# Tuning a minibinder against a winged helix-turn-helix regulator

A binder at this site faces a mixed chemical problem. Leucine, isoleucine and methionine side chains offer greasy surface to cover, but they lie among charged and polar groups that are costly to bury without a partner. The target is a winged helix-turn-helix transcriptional regulator from Bacteroidota, and the binder is a 90-residue miniprotein.

Target sequence: MSNVKFVEPVNDPVKAKNDPVNDQVNDSVKSKILQHLKQNPKANYRELADKTGFSTATIKRHIQELKKMRIIERIGSDKTGYWKIVD

Starting binder: DLSLEEILEEIRKKGDILSSLNDLIDKVYEYLVRNKGVAVPKEYVQRKIRRAYLIAVMNANSYEAQFRIFAREVRKVVKKIIEEAEKQNQ

A model of the two together, with the target as the first chain:
Amino acid sequence: MSNVKFVEPVNDPVKAKNDPVNDQVNDSVKSKILQHLKQNPKANYRELADKTGFSTATIKRHIQELKKMRIIERIGSDKTGYWKIVD
Amino acid sequence: DLSLEEILEEIRKKGDILSSLNDLIDKVYEYLVRNKGVAVPKEYVQRKIRRAYLIAVMNANSYEAQFRIFAREVRKVVKKIIEEAEKQNQ
Repeated sequence: MSNVKFVEPVNDPVKAKNDPVNDQVNDSVKSKILQHLKQNPKANYRELADKTGFSTATIKRHIQELKKMRIIERIGSDKTGYWKIVD
Repeated sequence: DLSLEEILEEIRKKGDILSSLNDLIDKVYEYLVRNKGVAVPKEYVQRKIRRAYLIAVMNANSYEAQFRIFAREVRKVVKKIIEEAEKQNQ
């Protein structure tokens, strides 16, 4: 039988059923994006990536999710507008 | 016909507040209209629940903590809507 031994440790997996690592990372990305947009509503994807430490692809994906759910809204053009956060 | 706490628990189990937000908005709106008789614009409920999400995500870093804040803010919104409707009916 085998059990052998086995891995250890992995531990308990995971409480994570309640807070998986992936979900915590997603929550942290949106939180950082929103905090920076509150301070600089004109930030573009590259500025957000630089300030948050995430890739521009990650920033773009989370911005689109926030926009789809109307937590933020693009006011004006892509070049000269800004992000409005829901009041 | 679910209570507000049953609605919140269904959303908690899904593990992601943002992806469930429109479903929650619909259920909270119907709860207010059908079960409490409140005539409130759906857009007002949408805005207040989106605001509850914003407060939650900016004030906590884990899903569990974010959901606790979110649910607290949703309960406050519902309570205020019902109280304002009751004042205007006398």

All structures and effects here come from computer prediction, with no laboratory measurement behind them.

At the start, Leu18 in the binder's second helix rests against target Lys30, Glu65, Leu66, Met69 and Ile71. The third helix supplies Arg50, Arg51, Tyr53, Leu54, Val57 and Met58, which span the target from Arg70 and Asp87 to Ser31 and Gln35. Each variant is made from the working design, the best so far, and compared with it.

## Ser19 to Ala

How does swapping Ser19 to Ala alter the interaction with the target? It leaves the predicted interaction about the same. Ser19, in the binder's second helix, only grazes target Met69, and alanine has no lasting contact. Although the binder shifts, the hydroxyl appears to contribute little. The working design keeps serine.

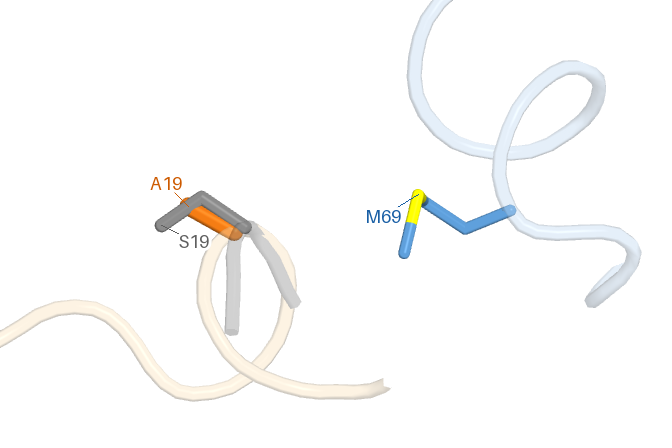
Ser19 to Ala near target Met69, with the old side chain gray, the new one orange and target residues blue, as in all the close-ups. Only one of the repeated predictions is pictured each time, with dashes for its possible hydrogen bonds; some don't hold up in repeat predictions, and the text doesn't count them.

## Leu21 to Ser

Does Leu21 to Ser make this a better binder? No, it is predicted to be a far worse one. Leu21, also in the second helix, just brushes target Ile71, yet the serine variant cannot be placed on the target with confidence. So light a contact hardly explains the loss; leucine may also support the binder's own fold. The swap is dropped.

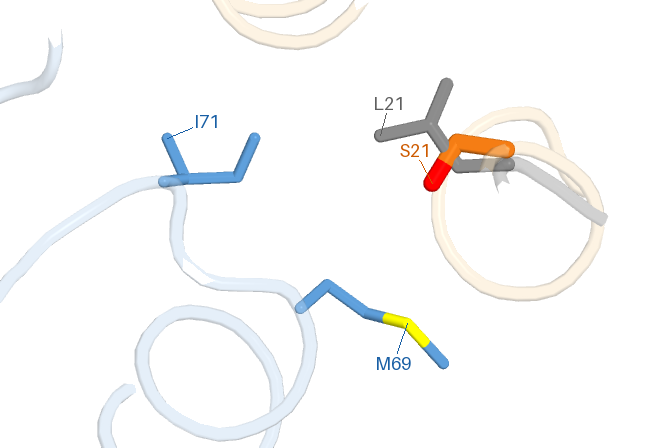
Leu21 to Ser, overlaid on the earlier pose, with target Met69 and Ile71.

## Leu18 to Phe and Tyr63 to Ser

With Leu18 to Phe and Tyr63 to Ser, does binding go down? No, predicted binding goes up. Phe18 covers the same target residues as leucine and adds a backbone hydrogen bond to target Asp27. As the binder resettles, its Asp16 and Ile17 also form hydrogen bonds with Asp27, and its Leu21 packs against target Met69.

Position 63, in the fourth helix, makes no stable target contact before or after. A broad ring plausibly suits the hydrocarbon surface around position 18, but neither swap is tested alone, so neither can take the credit. Both enter the working design.

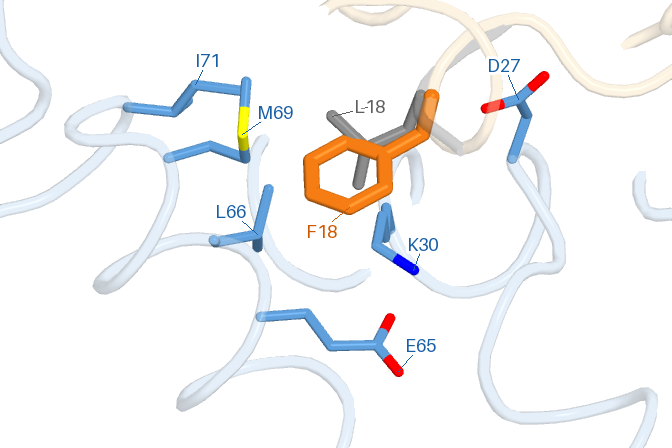
Leu18 to Phe, with the old binder overlaid on the new pose, among target Asp27, Lys30, Glu65, Leu66, Met69 and Ile71.

## Leu21 to Tyr

Is Leu21 to Tyr likely to strengthen, weaken or preserve binding? It weakens binding, by this estimate. Tyrosine keeps the packing against target Met69 and adds a hydrogen bond to its backbone. The binder moves, however: Val57 gains contact with target Leu34 and Ala60 with target Gln35, while Ile17 and Phe18 lose their backbone bonds to target Asp27, and Phe18 leaves target Glu65. The larger ring seems to gain a local bond at the expense of a better overall fit. Leucine stays.

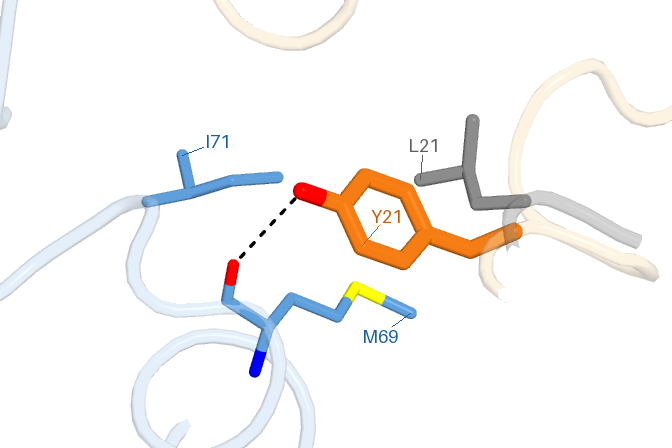
Leu21 to Tyr beside target Met69 and Ile71.

## Leu54 to Tyr

Following Leu54 to Tyr, how does the binder compare with the working design? It is predicted to bind far worse. Leu54, in the third helix, nestles against target Leu34, Ile71 and Ile85, and with tyrosine no reliable complex emerges. This nonpolar patch probably lacks room for a long, rigid ring with a polar tip. The swap is not kept.

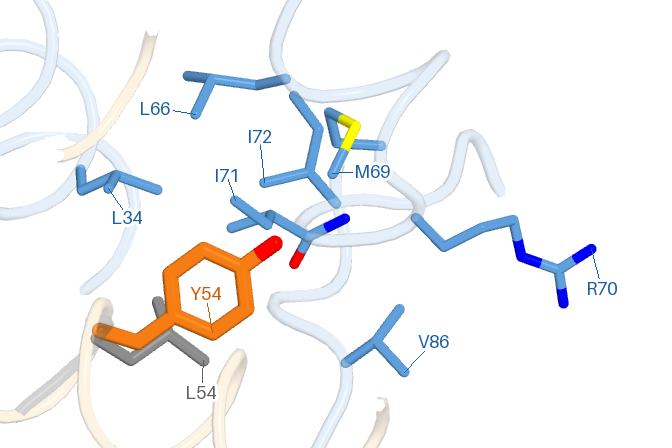
Leu54 to Tyr, overlaid on the earlier pose, with target Leu34, Ile71 and their neighbors.

## Leu21 to Gln and Gln66 to Ile

How do Leu21 to Gln and Gln66 to Ile together alter the interaction? The predicted interaction is greatly diminished, and the binder's placement becomes uncertain. Leu21 offers nonpolar packing to target Met69, while Gln66, in the fourth helix, hydrogen-bonds to target Ser31. Glutamine makes the first position polar, and isoleucine cannot form the side-chain bond at the second. Either could be responsible, and both are discarded.

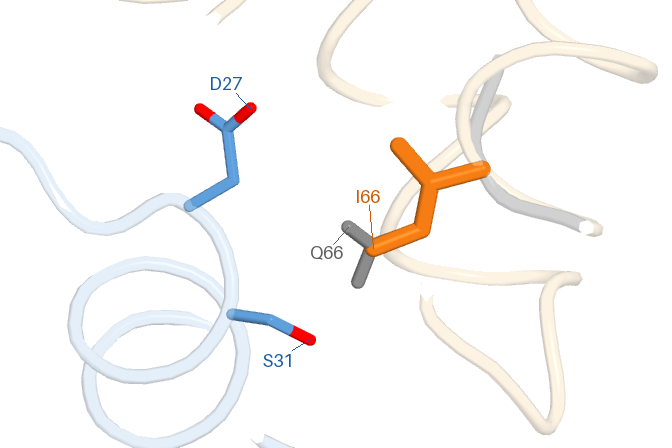
Gln66 to Ile, overlaid on the earlier pose, with target Asp27 and Ser31.

## Ile17 to Phe

Does Ile17 to Phe improve the binder? No, the prediction is for a much worse one. Position 17, at the start of the second helix, bonds to target Asp27 through its backbone with either side chain. Neighboring Asp16, though, loses its hydrogen bond to the Asp27 backbone. The ring may disturb the local geometry, but the contacts do not fully explain so large a fall. Isoleucine remains.

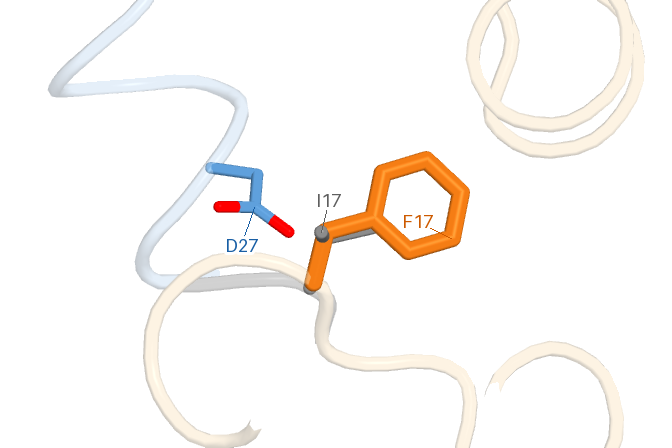
Ile17 to Phe next to target Asp27.

## Asp16 to Val

If Asp16 to Val is introduced, does binding go down? Yes, predicted binding drops sharply. Asp16, in the loop before the second helix, hydrogen-bonds to the backbone of target Asp27 despite their like charges. Valine removes that repulsion but makes only glancing contact.

Binder Ile17 and Tyr53 lose their bonds to Asp27 too, and binder Arg50 slips from target Arg70 toward Met69. New packing against target Asp23 and Ile85 does not compensate. Aspartate may be organizing this polar edge, as it often does at the beginning of a helix, and it stays in the working design.

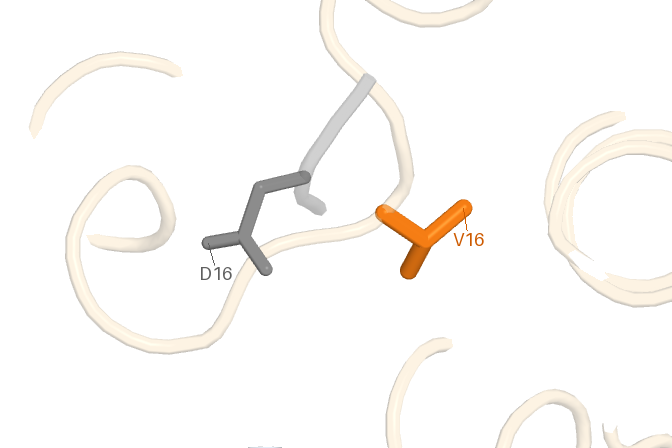
Asp16 to Val, with the old binder overlaid on the new pose and no target residue near enough to draw.

## Ile11 to Val

What is the best estimate for Ile11 to Val: stronger, weaker or preserved binding? Binding is preserved, by this estimate. Neither residue, in the binder's first helix, holds a contact with the target, and trimming one carbon there appears harmless. With no gain, the swap is left out.

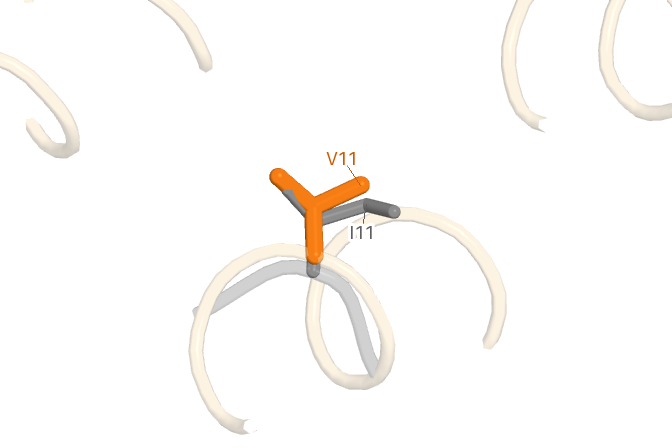
Ile11 to Val, with no target residue close enough to show.

## Tyr53 to Asn and Asn61 to Ile

After Tyr53 to Asn and Asn61 to Ile, how does the binder compare? It is expected to bind far worse, with no dependable pose. Tyr53, in the third helix, both hydrogen-bonds to target Asp27 and packs against target Ile71, a span that asparagine is probably too short to cover. Asn61, in the following loop, bonds to target Gln35, which an isoleucine side chain cannot do. The two effects cannot be separated, and neither swap is retained.

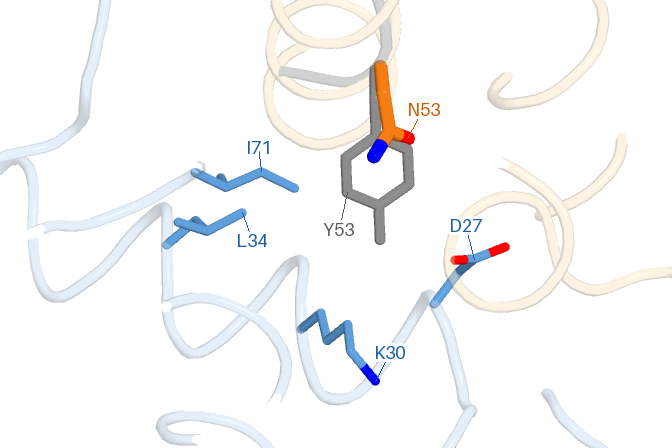
Tyr53 to Asn, overlaid on the earlier pose, with target Asp27, Lys30, Leu34 and Ile71.

## Val57 to Ser and Ser63 to Ala

What do Val57 to Ser and Ser63 to Ala do to the interaction? They diminish it severely in the prediction, leaving no trustworthy arrangement of the partners. Val57, late in the third helix, packs against target Ser31 and makes backbone hydrogen bonds with Ser31 and Gln35. Serine offers less nonpolar surface and is a poor helix former. Since Ser63 has no regular target contact, position 57 is the likelier cause, though it is not isolated. The working design is unchanged.

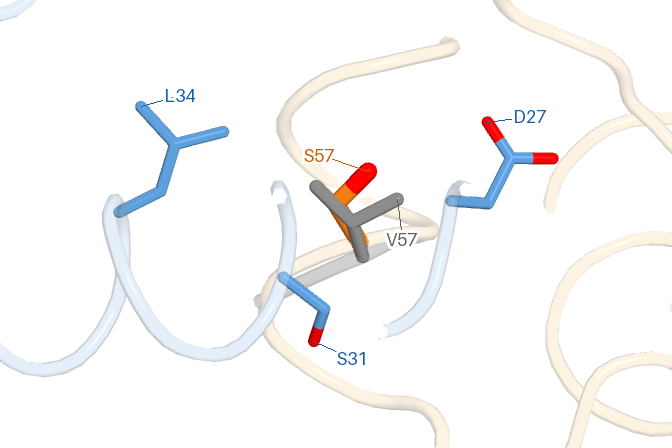
Val57 to Ser, overlaid on the earlier pose, with target Asp27, Ser31 and Leu34.

## Val57 to Leu

Does Val57 to Leu give a better binder? Yes, it is predicted to. Leucine retains valine's contacts with target Ser31 and Gln35 and reaches farther, onto target Lys30 and Leu34. It probably fills space that valine leaves open along this target helix.

Elsewhere, binder Asp16 trades its bond with the target Asp27 backbone for one with Asn26. Binder Phe18 loses touch with target Leu66, as does binder Leu54 with target Ile71. Leu57 joins the working design.

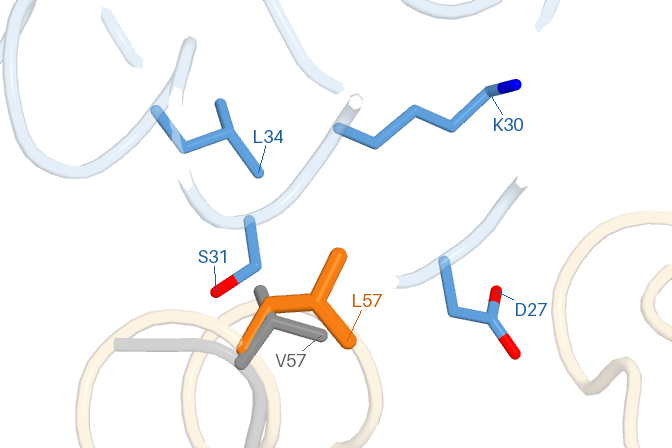
Val57 to Leu with target Asp27, Lys30, Ser31 and Leu34.

## Phe18 to Met and Leu57 to Phe

With Phe18 to Met and Leu57 to Phe, does binding fall? Yes, computed binding falls steeply, and no convincing pose is found. Phe18 lies across target Lys30, Glu65, Met69 and Ile71, while Leu57 fits against Lys30, Ser31 and Leu34. Both replacements are hydrophobic, which suggests that shape matters: methionine lacks the flat ring, and phenylalanine may crowd the target helix. The blame cannot be divided, and both swaps are set aside.

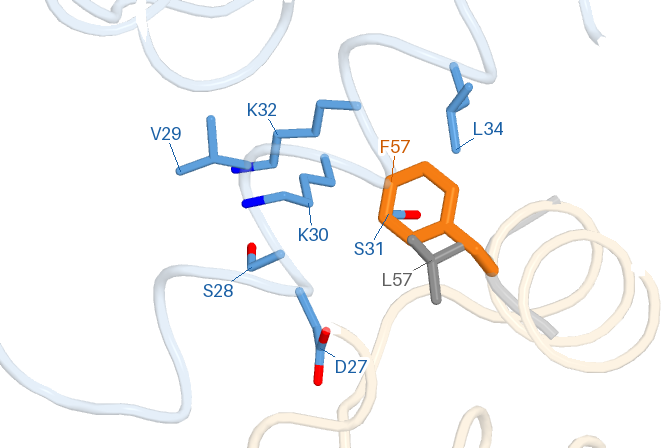
Leu57 to Phe, overlaid on the earlier pose, along the target stretch from Asp27 to Leu34.

## Ser62 to Asp

Should Ser62 to Asp strengthen, weaken or preserve binding? It preserves binding, by this estimate. Position 62 lies in the loop before the fourth helix, and neither residue engages the target, so the added charge probably matters little. Binder Arg50 loses its bond to the target Met69 backbone at no evident cost. Serine is kept.

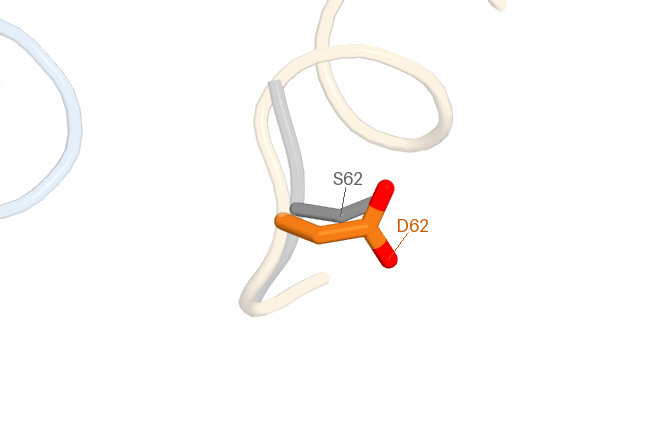
Ser62 to Asp, with the old binder overlaid on the new pose and no target residue within drawing range.

## Leu54 to Ile

Following Leu54 to Ile, how does the binder compare with the working design? It is predicted to bind better. Leucine at this point touches target Leu34 and Ile85, whereas isoleucine touches Ile71 and Ile85. Binder Arg50 also moves its hydrogen bond from the backbone of target Met69 to that of Arg70. The two side chains are the same size, so branching nearer the backbone seems to suit this patch, especially now that Leu57 covers target Leu34. Ile54 is carried forward.

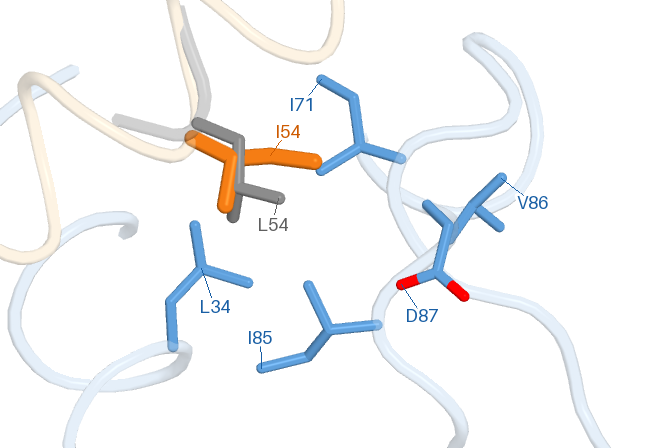
Leu54 to Ile with target Leu34, Ile71, Ile85, Val86 and Asp87.

## Ile54 to Val

How does Ile54 to Val alter the interaction? The modelled interaction is essentially unaltered. Valine keeps target Ile85 but no longer reaches Ile71. Binder Arg50 returns to the target Met69 backbone, binder Arg51 gains a bond to the target Val86 backbone, and binder Ile17 loses its packing on target Asp27. These changes may offset one another, and valine shares isoleucine's early branch. The working design keeps isoleucine.

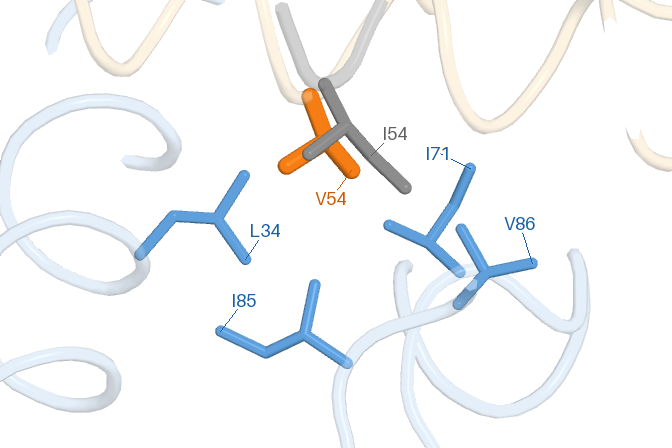
Ile54 to Val with target Leu34, Ile71, Ile85 and Val86.

## Tyr29 to His and Gln46 to Ala

Do Tyr29 to His and Gln46 to Ala make a better binder? No, the prediction is little different. These positions, in the binder's second and third helices, form no persistent target contacts before or after. Binder Arg50 loses its bond to the target Arg70 backbone, again suggesting that its hydrogen bonding is dispensable. Neither swap is adopted.

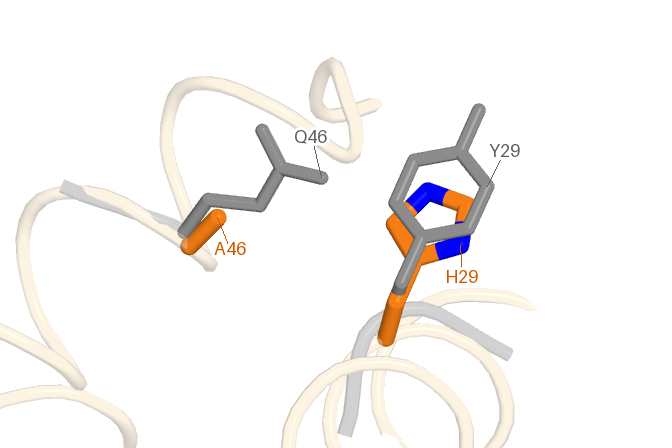
Tyr29 to His and Gln46 to Ala, with no target residue near enough to appear.

## The resulting design

The best design carries Leu18 to Phe, Leu54 to Ile, Val57 to Leu and Tyr63 to Ser. It is predicted to bind far better than the starting design, with a confidently modelled interface.

Final binder: DLSLEEILEEIRKKGDIFSSLNDLIDKVYEYLVRNKGVAVPKEYVQRKIRRAYIIALMNANSSEAQFRIFAREVRKVVKKIIEEAEKQNQ

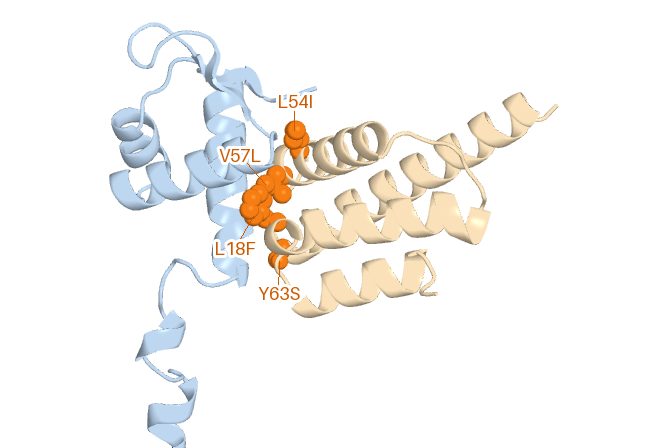
The whole complex, with the target pale blue, the binder pale orange and side chains that differ from the start as orange spheres.

## What this target wants

The predictions favor closely fitted nonpolar side chains at the center. On the binder, that means isoleucine or valine at 54, facing target Ile85, and leucine at 57, against target Lys30, Ser31 and Leu34. Leucine is preferred at 21, beside target Met69. Phenylalanine serves at 18, over target Met69 and Ile71, although its benefit is seen only together with Ser63.

Around this center, they favor keeping the polar contacts. Binder Asp16 bonds to target Asn26, while Tyr53 and the backbones of Ile17 and Phe18 meet target Asp27. Binder Asn61 and Gln66 pair with target Gln35 and Ser31. The evidence for Tyr53, Asn61 and Gln66 comes only from paired swaps.

The changes to avoid, on these predictions, are aromatic rings at 17, 21 and 54, serine at 21 and valine at 16. Serine and phenylalanine at 57 are also suspect, though each is tested with another swap. The swaps at 11, 19, 29, 46 and 62 make little computed difference, and an extra hydrogen bond is of no help when the surrounding fit suffers.